# Reading the interface of a minibinder against a Sel1 repeat protein

The surface this binder covers is largely helical and has two chemically distinct regions. One offers aromatic and aliphatic side chains bordered by glutamates, while the other is rich in arginines, with aspartates nearby. The target is a Sel1 repeat family protein from a Gammaproteobacteria bacterium, and the minibinder has 72 residues.

Target sequence: MKRSTFAASMLLATCLYMAAPFTQADFDAGLKAYNELYAYQRAYREFQIEGAQGHREAQFYLGEICEGGVGRPIDYHEAFGWYQDSARQGYGPAQQRLARLYRNGRGVEKNLQMAFAWQKKAARQGQVVAQYRLGHYYSQGIGTRKEPVLAYTWWTIAASRGDPDAMSELEKLSKTLSRHNIGKAMVLVRQWEESFYKNPDLMK

Starting binder: MIDDRPISELDPNDPDEARIILARMRFALAYYYIELVKNGGDPNNPDDRKPLDLLDREIDRIADLVDKYADQ

Backbone model:
Amino acid sequence: MKRSTFAASMLLATCLYMAAPFTQADFDAGLKAYNELYAYQRAYREFQIEGAQGHREAQFYLGEICEGGVGRPIDYHEAFGWYQDSARQGYGPAQQRLARLYRNGRGVEKNLQMAFAWQKKAARQGQVVAQYRLGHYYSQGIGTRKEPVLAYTWWTIAASRGDPDAMSELEKLSKTLSRHNIGKAMVLVRQWEESFYKNPDLMK
Amino acid sequence: MIDDRPISELDPNDPDEARIILARMRFALAYYYIELVKNGGDPNNPDDRKPLDLLDREIDRIADLVDKYADQ
């Protein structure tokens, strides 16, 4: 039940979790929603134990719970703290979230240079969301100077990983980027792919 | 009352429903991570992570929408 059945398990769990028979829908929905709230609160306590012990994945999910506001009020400041602890341990998903908090000034003073630095670390680890966002940072000069060749590079990487928004951005950028500069970007794509796929553990 | 509708019935262009979608997606990400590990998957393996990465991309997209609504 590893790779091929994981997506099926996600779909089935989502359907079961959200679906109820209409014959008792109002009562069952109310009871189900109440139990979901307690499940979120219990998950927070369990992740808190592991997060306090330094488990970077638990720290990341604590940040998600704090930022999502399910089972408790939204707390961007607490979310930032948990994401920071997780990101400092090299956890790519936390690095991407931390970059977003810095970009928008949520729970921390807005800082585009810090947002760029964390986004870049996450993208280098193969976080597809971060690769897509890094393309925007280079395209718009967010926390860095404008670099259309690097924007094309990272959007190509993200698109090869299935990101549809990166594909849309590549279409737009290819209308203004010279063939010579596209060639330069493709060299950089090849270099990153060779380094990443040969030694993925070194990119953590 | 907590909204029990499937995500497919929620409109991401409605600010309140976008928040519900986002919260459910964040929970789903944590749940599917736990399921991956319980089934012997490797959360650092790119192939094993692919469903989590796709959900993470959708979370990022909806989070941008929610942030936009909050800034209005």

At the start, the binder's first helix lies against target Tyr40, Phe60 and Tyr61, and aspartates on its second helix pair with target arginines. All structures and binding effects here come from computation rather than experiment. Each trial modifies the current lead, initially the starting binder, and is compared with it. Wherever a variant can be placed reliably, its pose shifts, so contacts can also change far from a substitution.

## Trial 1: R49K

Binder Arg49, in the second helix, only grazes target Tyr91, Pro93 and Gln127. With lysine here, predicted affinity increases, and R49K is carried forward.

Lys49 has no lasting contact of its own. Elsewhere, binder Tyr33 and Ile34 gain packing against target Phe47 and Ala43, and binder Asp56 hydrogen bonds to target Gln127, although some salt bridges are lost. The benefit may come from how the whole binder settles.

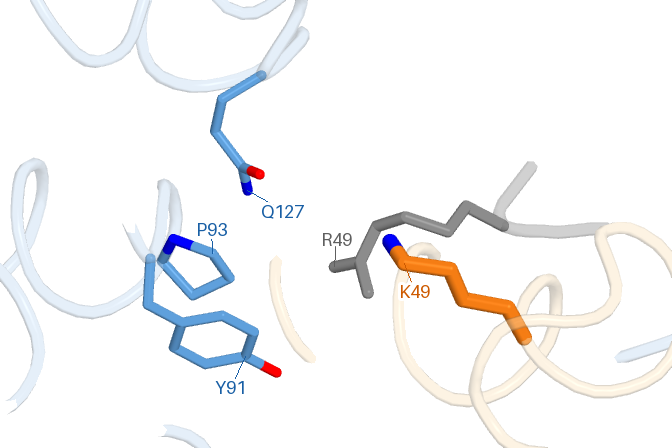
R49K, with the old side chain in gray, the new one in orange, and target Tyr91, Pro93 and Gln127 in blue. The close-ups each come from a single predicted structure, whose polar contacts are dashed; some don't hold up in repeat predictions, and the text doesn't count them.

## Trial 2: I2L

Ile2, in the binder's N-terminal loop, brushes target Val70. Leucine leaves predicted binding essentially unchanged, so the current lead stays.

Leu2 rests more fully against that valine, while the hydrogen bond from binder Asp56 to target Gln127 disappears. These similar hydrophobic side chains seem interchangeable here.

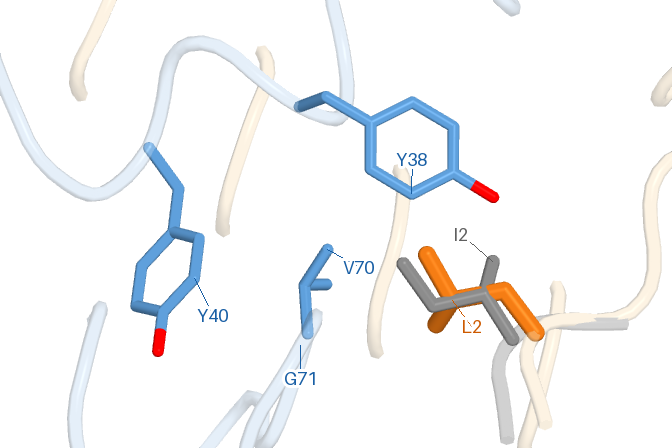
I2L beside target Tyr38, Tyr40, Val70 and Gly71.

## Trial 3: R26H and N39Q

In the binder's first helix, Arg26 forms salt bridges with target Glu64 and Glu67, while Asn39 has no persistent contact. The predicted effect of the pair is negative, and neither is kept.

His26 packs against both glutamates and hydrogen bonds to Glu64, but the salt bridges are gone, as is the one from binder Asp67 to target Arg100. Gln39 just reaches target Met1. A short, rigid ring may serve the glutamates less well than a flexible chain, though the substitutions are not tested separately.

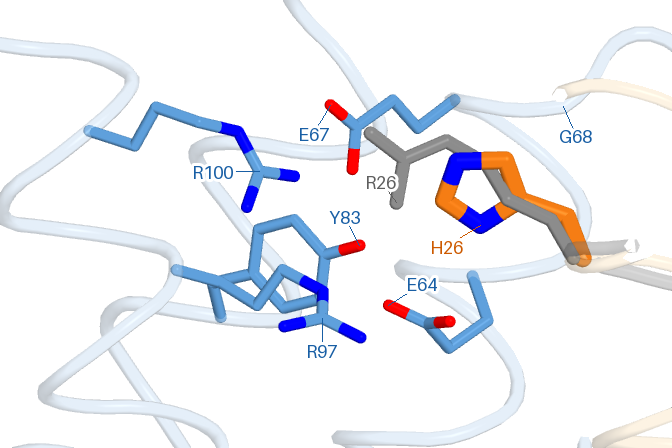
R26H among target Glu64, Glu67, Gly68 and Arg97.

## Trial 4: D71S

Asp71, near the end of the binder's second helix, has no stable target partner in the current lead. Predicted binding is about the same with serine, which is not adopted.

Ser71 finds no partner either, consistent with a tolerant position. A new salt bridge between binder Arg61 and target Asp165 brings no evident net gain.

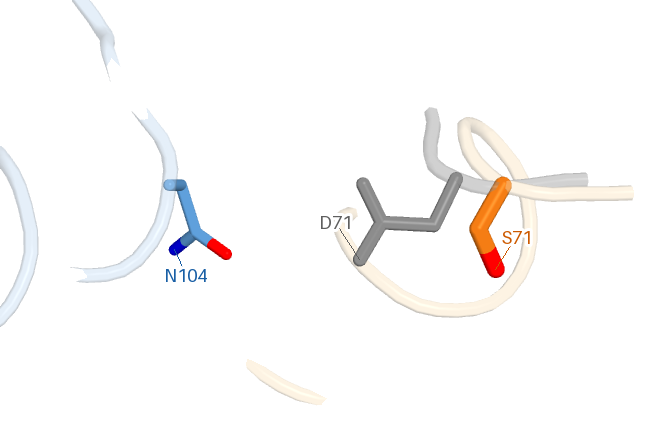
D71S shown with target Asn104.

## Trial 5: R61D

This substitution reverses the charge of binder Arg61, a second-helix residue in marginal contact with target Asp165. Predicted affinity decreases, and arginine stays.

Asp61 gains a salt bridge to target Arg133, but binder Tyr33 and Ile34 lose their packing in the target's Ala43 and Phe47 region. That hydrophobic loss plausibly outweighs the new charge pair.

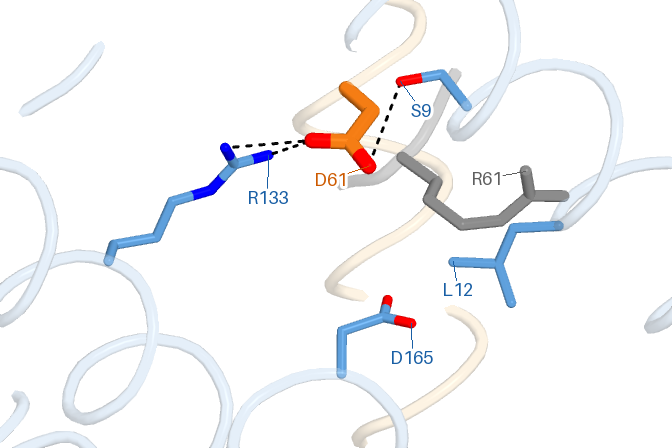
R61D with target Ser9, Leu12, Arg133 and Asp165.

## Trial 6: I2L and A30M

Binder Ile2 lightly touches target Val70, and Ala30, in the first helix, sits against target Tyr61 and Ile65. Together the substitutions improve predicted binding, and both enter the current lead.

Met30 keeps alanine's partners and also reaches target Tyr40, Ala43 and Phe47, whereas Leu2 only skims target Ala33. Since I2L alone is neutral, methionine is the likelier cause, its flexible nonpolar chain apparently occupying space that alanine leaves empty.

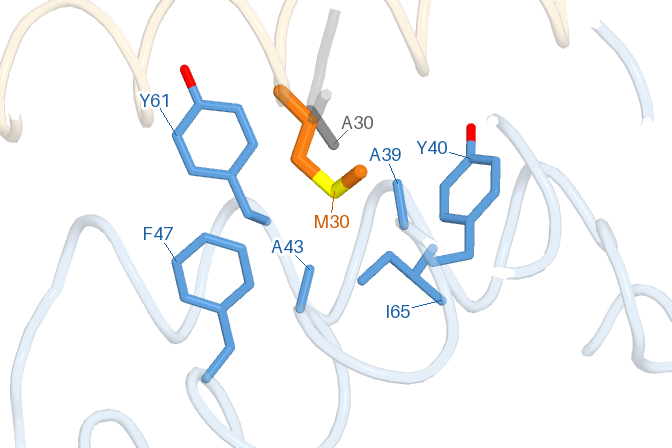
A30M surrounded by target Tyr40, Ala43, Phe47, Tyr61 and Ile65.

## Trial 7: M30E and R57E

Binder Met30 occupies that hydrophobic pocket. Arg57, on the second helix, lies against target Val129 and Pro164 and pairs with target Asp163 and Asp165. Making both glutamate has a strongly negative predicted effect, and the variant is dropped.

No reliable binding arrangement emerges, so there are no new contacts to inspect. Burying a charge at position 30 and facing aspartates with an acid at position 57 could each be costly.

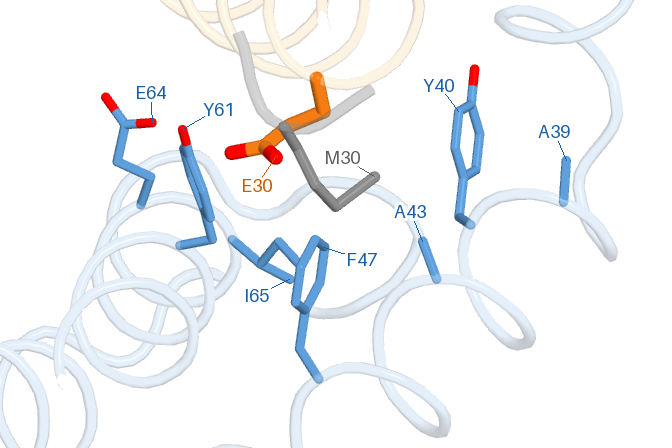
M30E with target Tyr40, Phe47, Tyr61, Glu64 and Ile65.

## Trial 8: I21L and R26Q

On the binder's first helix, Ile21 makes no sustained contact, while Arg26 bridges target Glu64 and Glu67 close to the like charges of target Arg97 and Arg100. Predicted binding is roughly unchanged, and the current lead stands.

Leu21 remains uninvolved, and Gln26 hydrogen bonds to both glutamates. A positive charge therefore seems optional, perhaps because glutamine keeps both partners while escaping repulsion from the arginines.

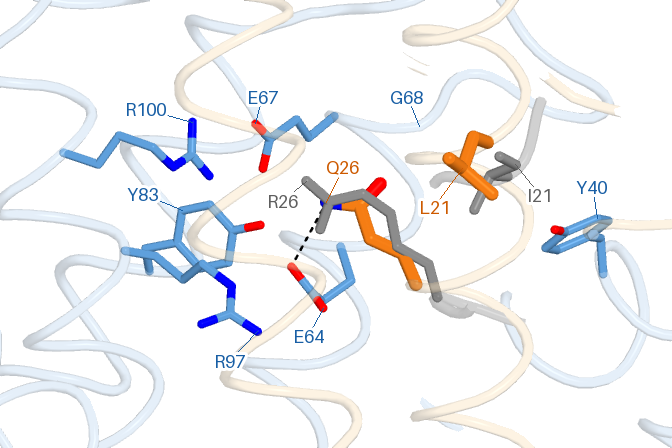
R26Q and I21L with target Tyr40, Glu64, Glu67, Arg97 and Arg100.

## Trial 9: R26W

Tryptophan now replaces binder Arg26, the partner of target Glu64 and Glu67. Predicted affinity decreases sharply, so Arg26 is retained.

The variant cannot be placed on the target with any certainty. A bulky indole probably fits this polar site poorly and cannot engage both glutamates as arginine or glutamine does.

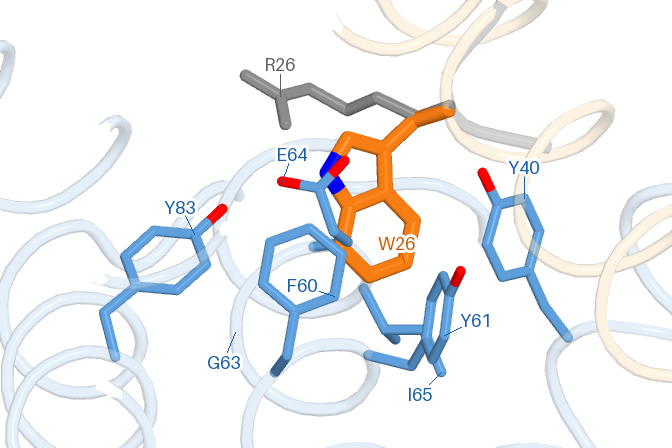
R26W laid onto the earlier design's pose, near target Tyr40, Phe60, Tyr61, Glu64 and Tyr83.

## Trial 10: M30A and R57K

Binder Met30 contacts the pocket around target Phe47 and Tyr61, and binder Arg57 pairs with target Asp163 and Asp165. With alanine and lysine in their places, predicted binding is greatly reduced, and both are discarded.

Ala30 touches only target Ile65, while Lys57 preserves the salt bridges but no longer packs against target Pro164. Emptying the pocket is a likely cause, in line with trial 6, but lysine may contribute.

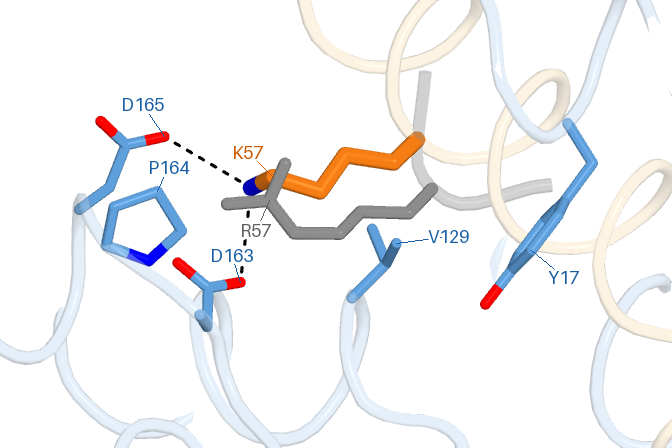
R57K beside target Val129, Asp163, Pro164 and Asp165.

## Trial 11: N44Y

Asn44, in the loop between the binder's helices, makes glancing contact with target Arg56 and Glu57. The predicted effect of tyrosine is positive, and N44Y joins the current lead.

Tyr44 hydrogen bonds to target Glu57 and leans against target Lys204. Its greater reach seems to close a gap, offering both a hydroxyl and a ring surface.

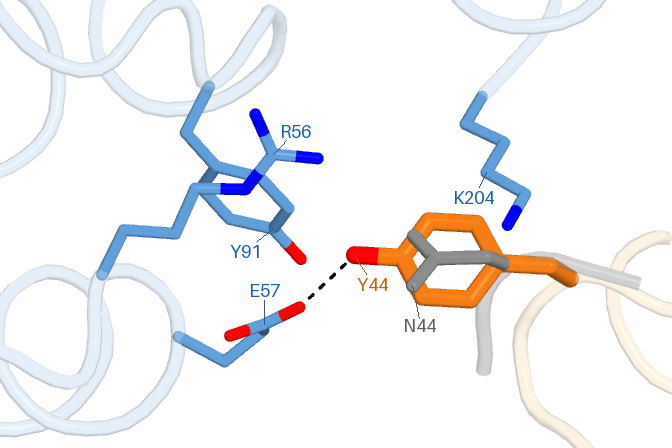
N44Y with target Arg56, Glu57, Tyr91 and Lys204.

## Trial 12: D4V and M30V

Asp4, in the binder's N-terminal loop, has no regular partner, whereas Met30 reaches across the target's hydrophobic pocket. Valine at both positions leaves predicted affinity about level, and neither is carried forward.

Val30 keeps only target Tyr61 and Ile65, while Val4 meets target Ala29 and binder Leu29 gains contact with target Glu64. Either valine fills enough of the pocket or the added contacts compensate, so methionine's full reach is not always required.

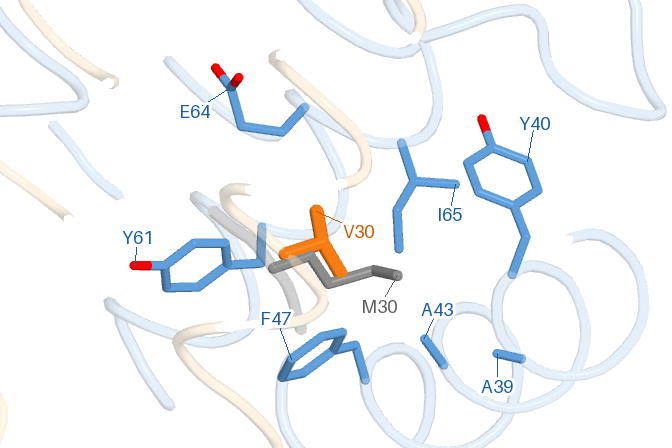
M30V among target Tyr40, Ala43, Phe47, Tyr61 and Ile65.

## Trial 13: R19Q and L29H

In the binder's first helix, Arg19 has no consistent contact, and Leu29 lies against target Phe60 and Tyr61. Predicted binding is improved, making this variant the current lead.

His29 preserves the aromatic packing and adds a hydrogen bond to target Tyr61. Gln19 grazes target Ile74, and binder Arg26 is no longer close to target Arg97. Both the hydrogen bond and the eased repulsion could help, but neither substitution can be credited alone.

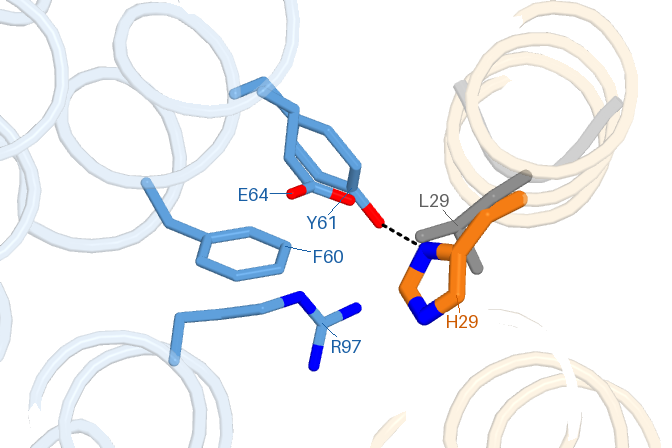
L29H beside target Phe60, Tyr61, Glu64 and Arg97.

## Trial 14: H29W

Binder His29, which touches target Phe60 and hydrogen bonds to target Tyr61, becomes tryptophan. The result is a large decrease in predicted affinity, and histidine stays.

Trp29 still meets both rings and reaches target Pro93, but the hydrogen bond is lost. Binder Met30 also loses target Ala43 and Ile65, and binder Tyr33 loses target Glu57. The larger ring appears to pry its neighbors out of place.

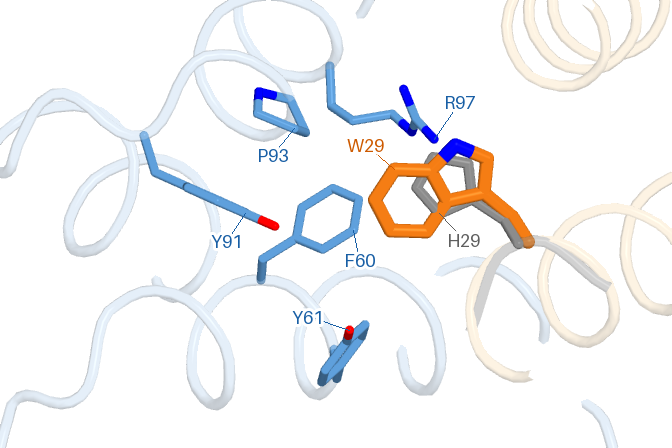
H29W with target Phe60, Tyr61, Tyr91 and Pro93.

## Trial 15: F27R and D67N

Binder Phe27, in the first helix, packs against target Glu36 and Tyr40. Asp67, in the second, forms salt bridges with target Arg100 and Arg106 and a hydrogen bond with target Asn104. Predicted binding is reduced, so the pair is set aside.

Arg27 retains only packing against target Tyr40, and the backbone hydrogen bonds linking binder positions 23 and 27 to that tyrosine vanish. Asn67 hydrogen bonds to target Arg106 but cannot form salt bridges. Losses on either helix could explain the result.

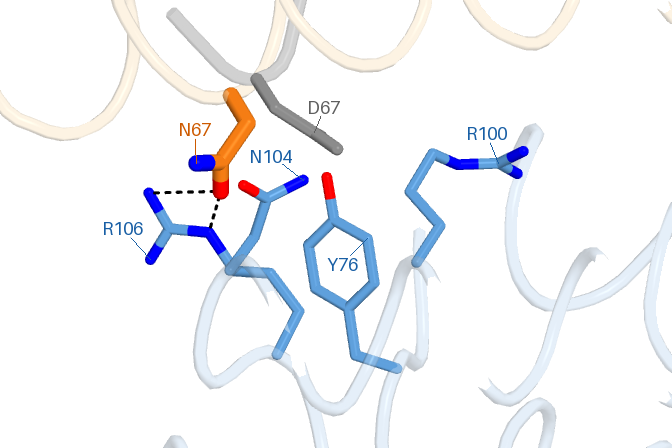
D67N near target Tyr76, Arg100, Asn104 and Arg106.

## Trial 16: N45I and D53M

Binder Asn45, in the connecting loop, has no settled contact, and Asp53, in the second helix, scarcely reaches target Val128. The combined predicted effect is negative, and the current lead is kept.

Ile45 finds no partner, Met53 packs against target Val128, and binder Lys49 gains a hydrogen bond to the backbone of target Met203. These contacts do not explain the decline.

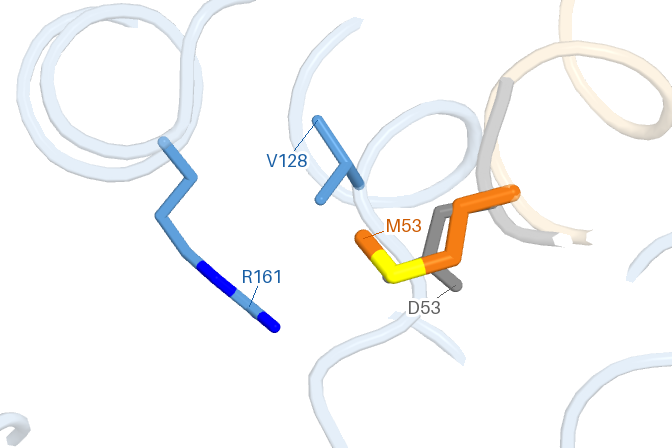
D53M beside target Val128 and Arg161.

## Trial 17: E35D

Glu35, on the binder's first helix, rests against target Phe6. Shortening it to aspartate leaves predicted binding effectively unchanged, and glutamate is retained.

Asp35 has no lasting target contact, suggesting that touching this phenylalanine contributes little.

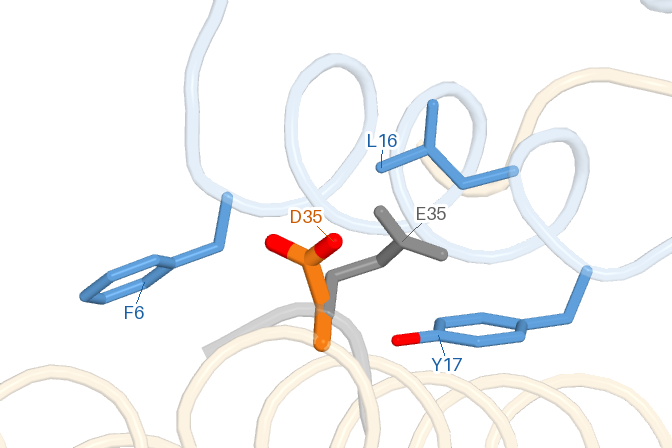
E35D with target Phe6, Leu16 and Tyr17.

## Trial 18: L2I and D4K

In the binder's N-terminal loop, Leu2 lies against target Tyr34, while Asp4 has no fixed partner. The predicted effect is about neutral, and neither substitution is adopted.

Ile2 keeps the tyrosine contact, and Lys4 only brushes target Gly30. This loop again seems tolerant, even of a charge reversal.

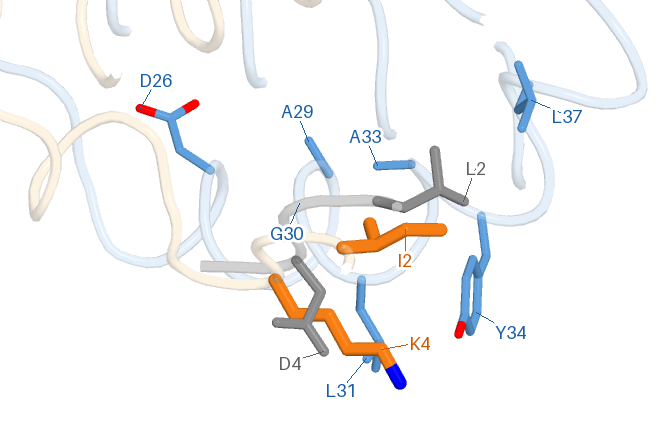
D4K and L2I near target Asp26, Ala29, Gly30 and Tyr34.

## The final design

The best design overall comes from trial 13. It carries I2L, R19Q, L29H, A30M, N44Y and R49K. Its predicted binding is greatly improved over the start, and its interface is modelled with confidence.

Final binder: MLDDRPISELDPNDPDEAQIILARMRFAHMYYYIELVKNGGDPYNPDDKKPLDLLDREIDRIADLVDKYADQ

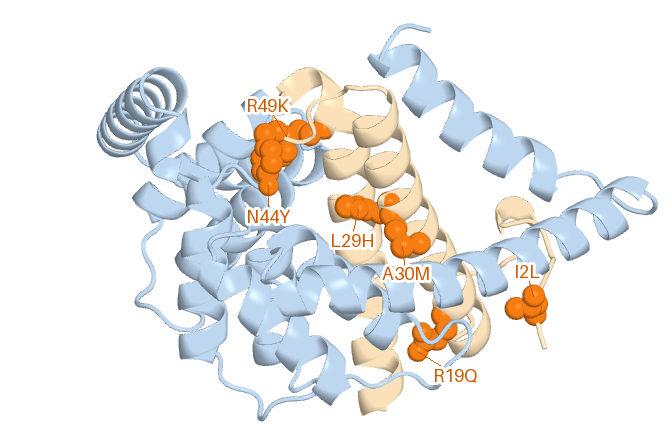
The whole final complex, with the target in pale blue, the binder in pale orange, and side chains that differ from the start as orange spheres.

## What this target wants from a binder

On the binder's first helix, the predictions favor a nonpolar side chain larger than alanine at position 30. Methionine reaches across the pocket, and valine is tolerated alongside D4V. At position 29 they favor histidine, introduced with R19Q, which both packs against and hydrogen bonds to target Tyr61. Position 26 suits a flexible hydrogen bond donor, arginine or glutamine, that engages target Glu64 and Glu67. Binder Phe27 covers target Tyr40, and Tyr44 in the binder's loop extends the interface at target Arg56, Glu57 and Tyr91.

On the second helix, the favored design keeps an acidic face. Binder Asp56, Asp60, Asp64 and Asp67 meet target Arg97, Arg100, Arg103, Arg106 and Arg133, while binder Arg57 pairs with target Asp165. The evidence here is less direct, since positions 56, 60 and 64 are never varied, and 57 and 67 change only alongside other substitutions. Lysine is preferred over arginine at binder position 49.

The predictions disfavor tryptophan at binder positions 26 and 29, aspartate at 61, and glutamate at 30 and 57 together. More generally, they argue against gaining a local contact at the cost of the first helix's packing on the target's aromatic surface.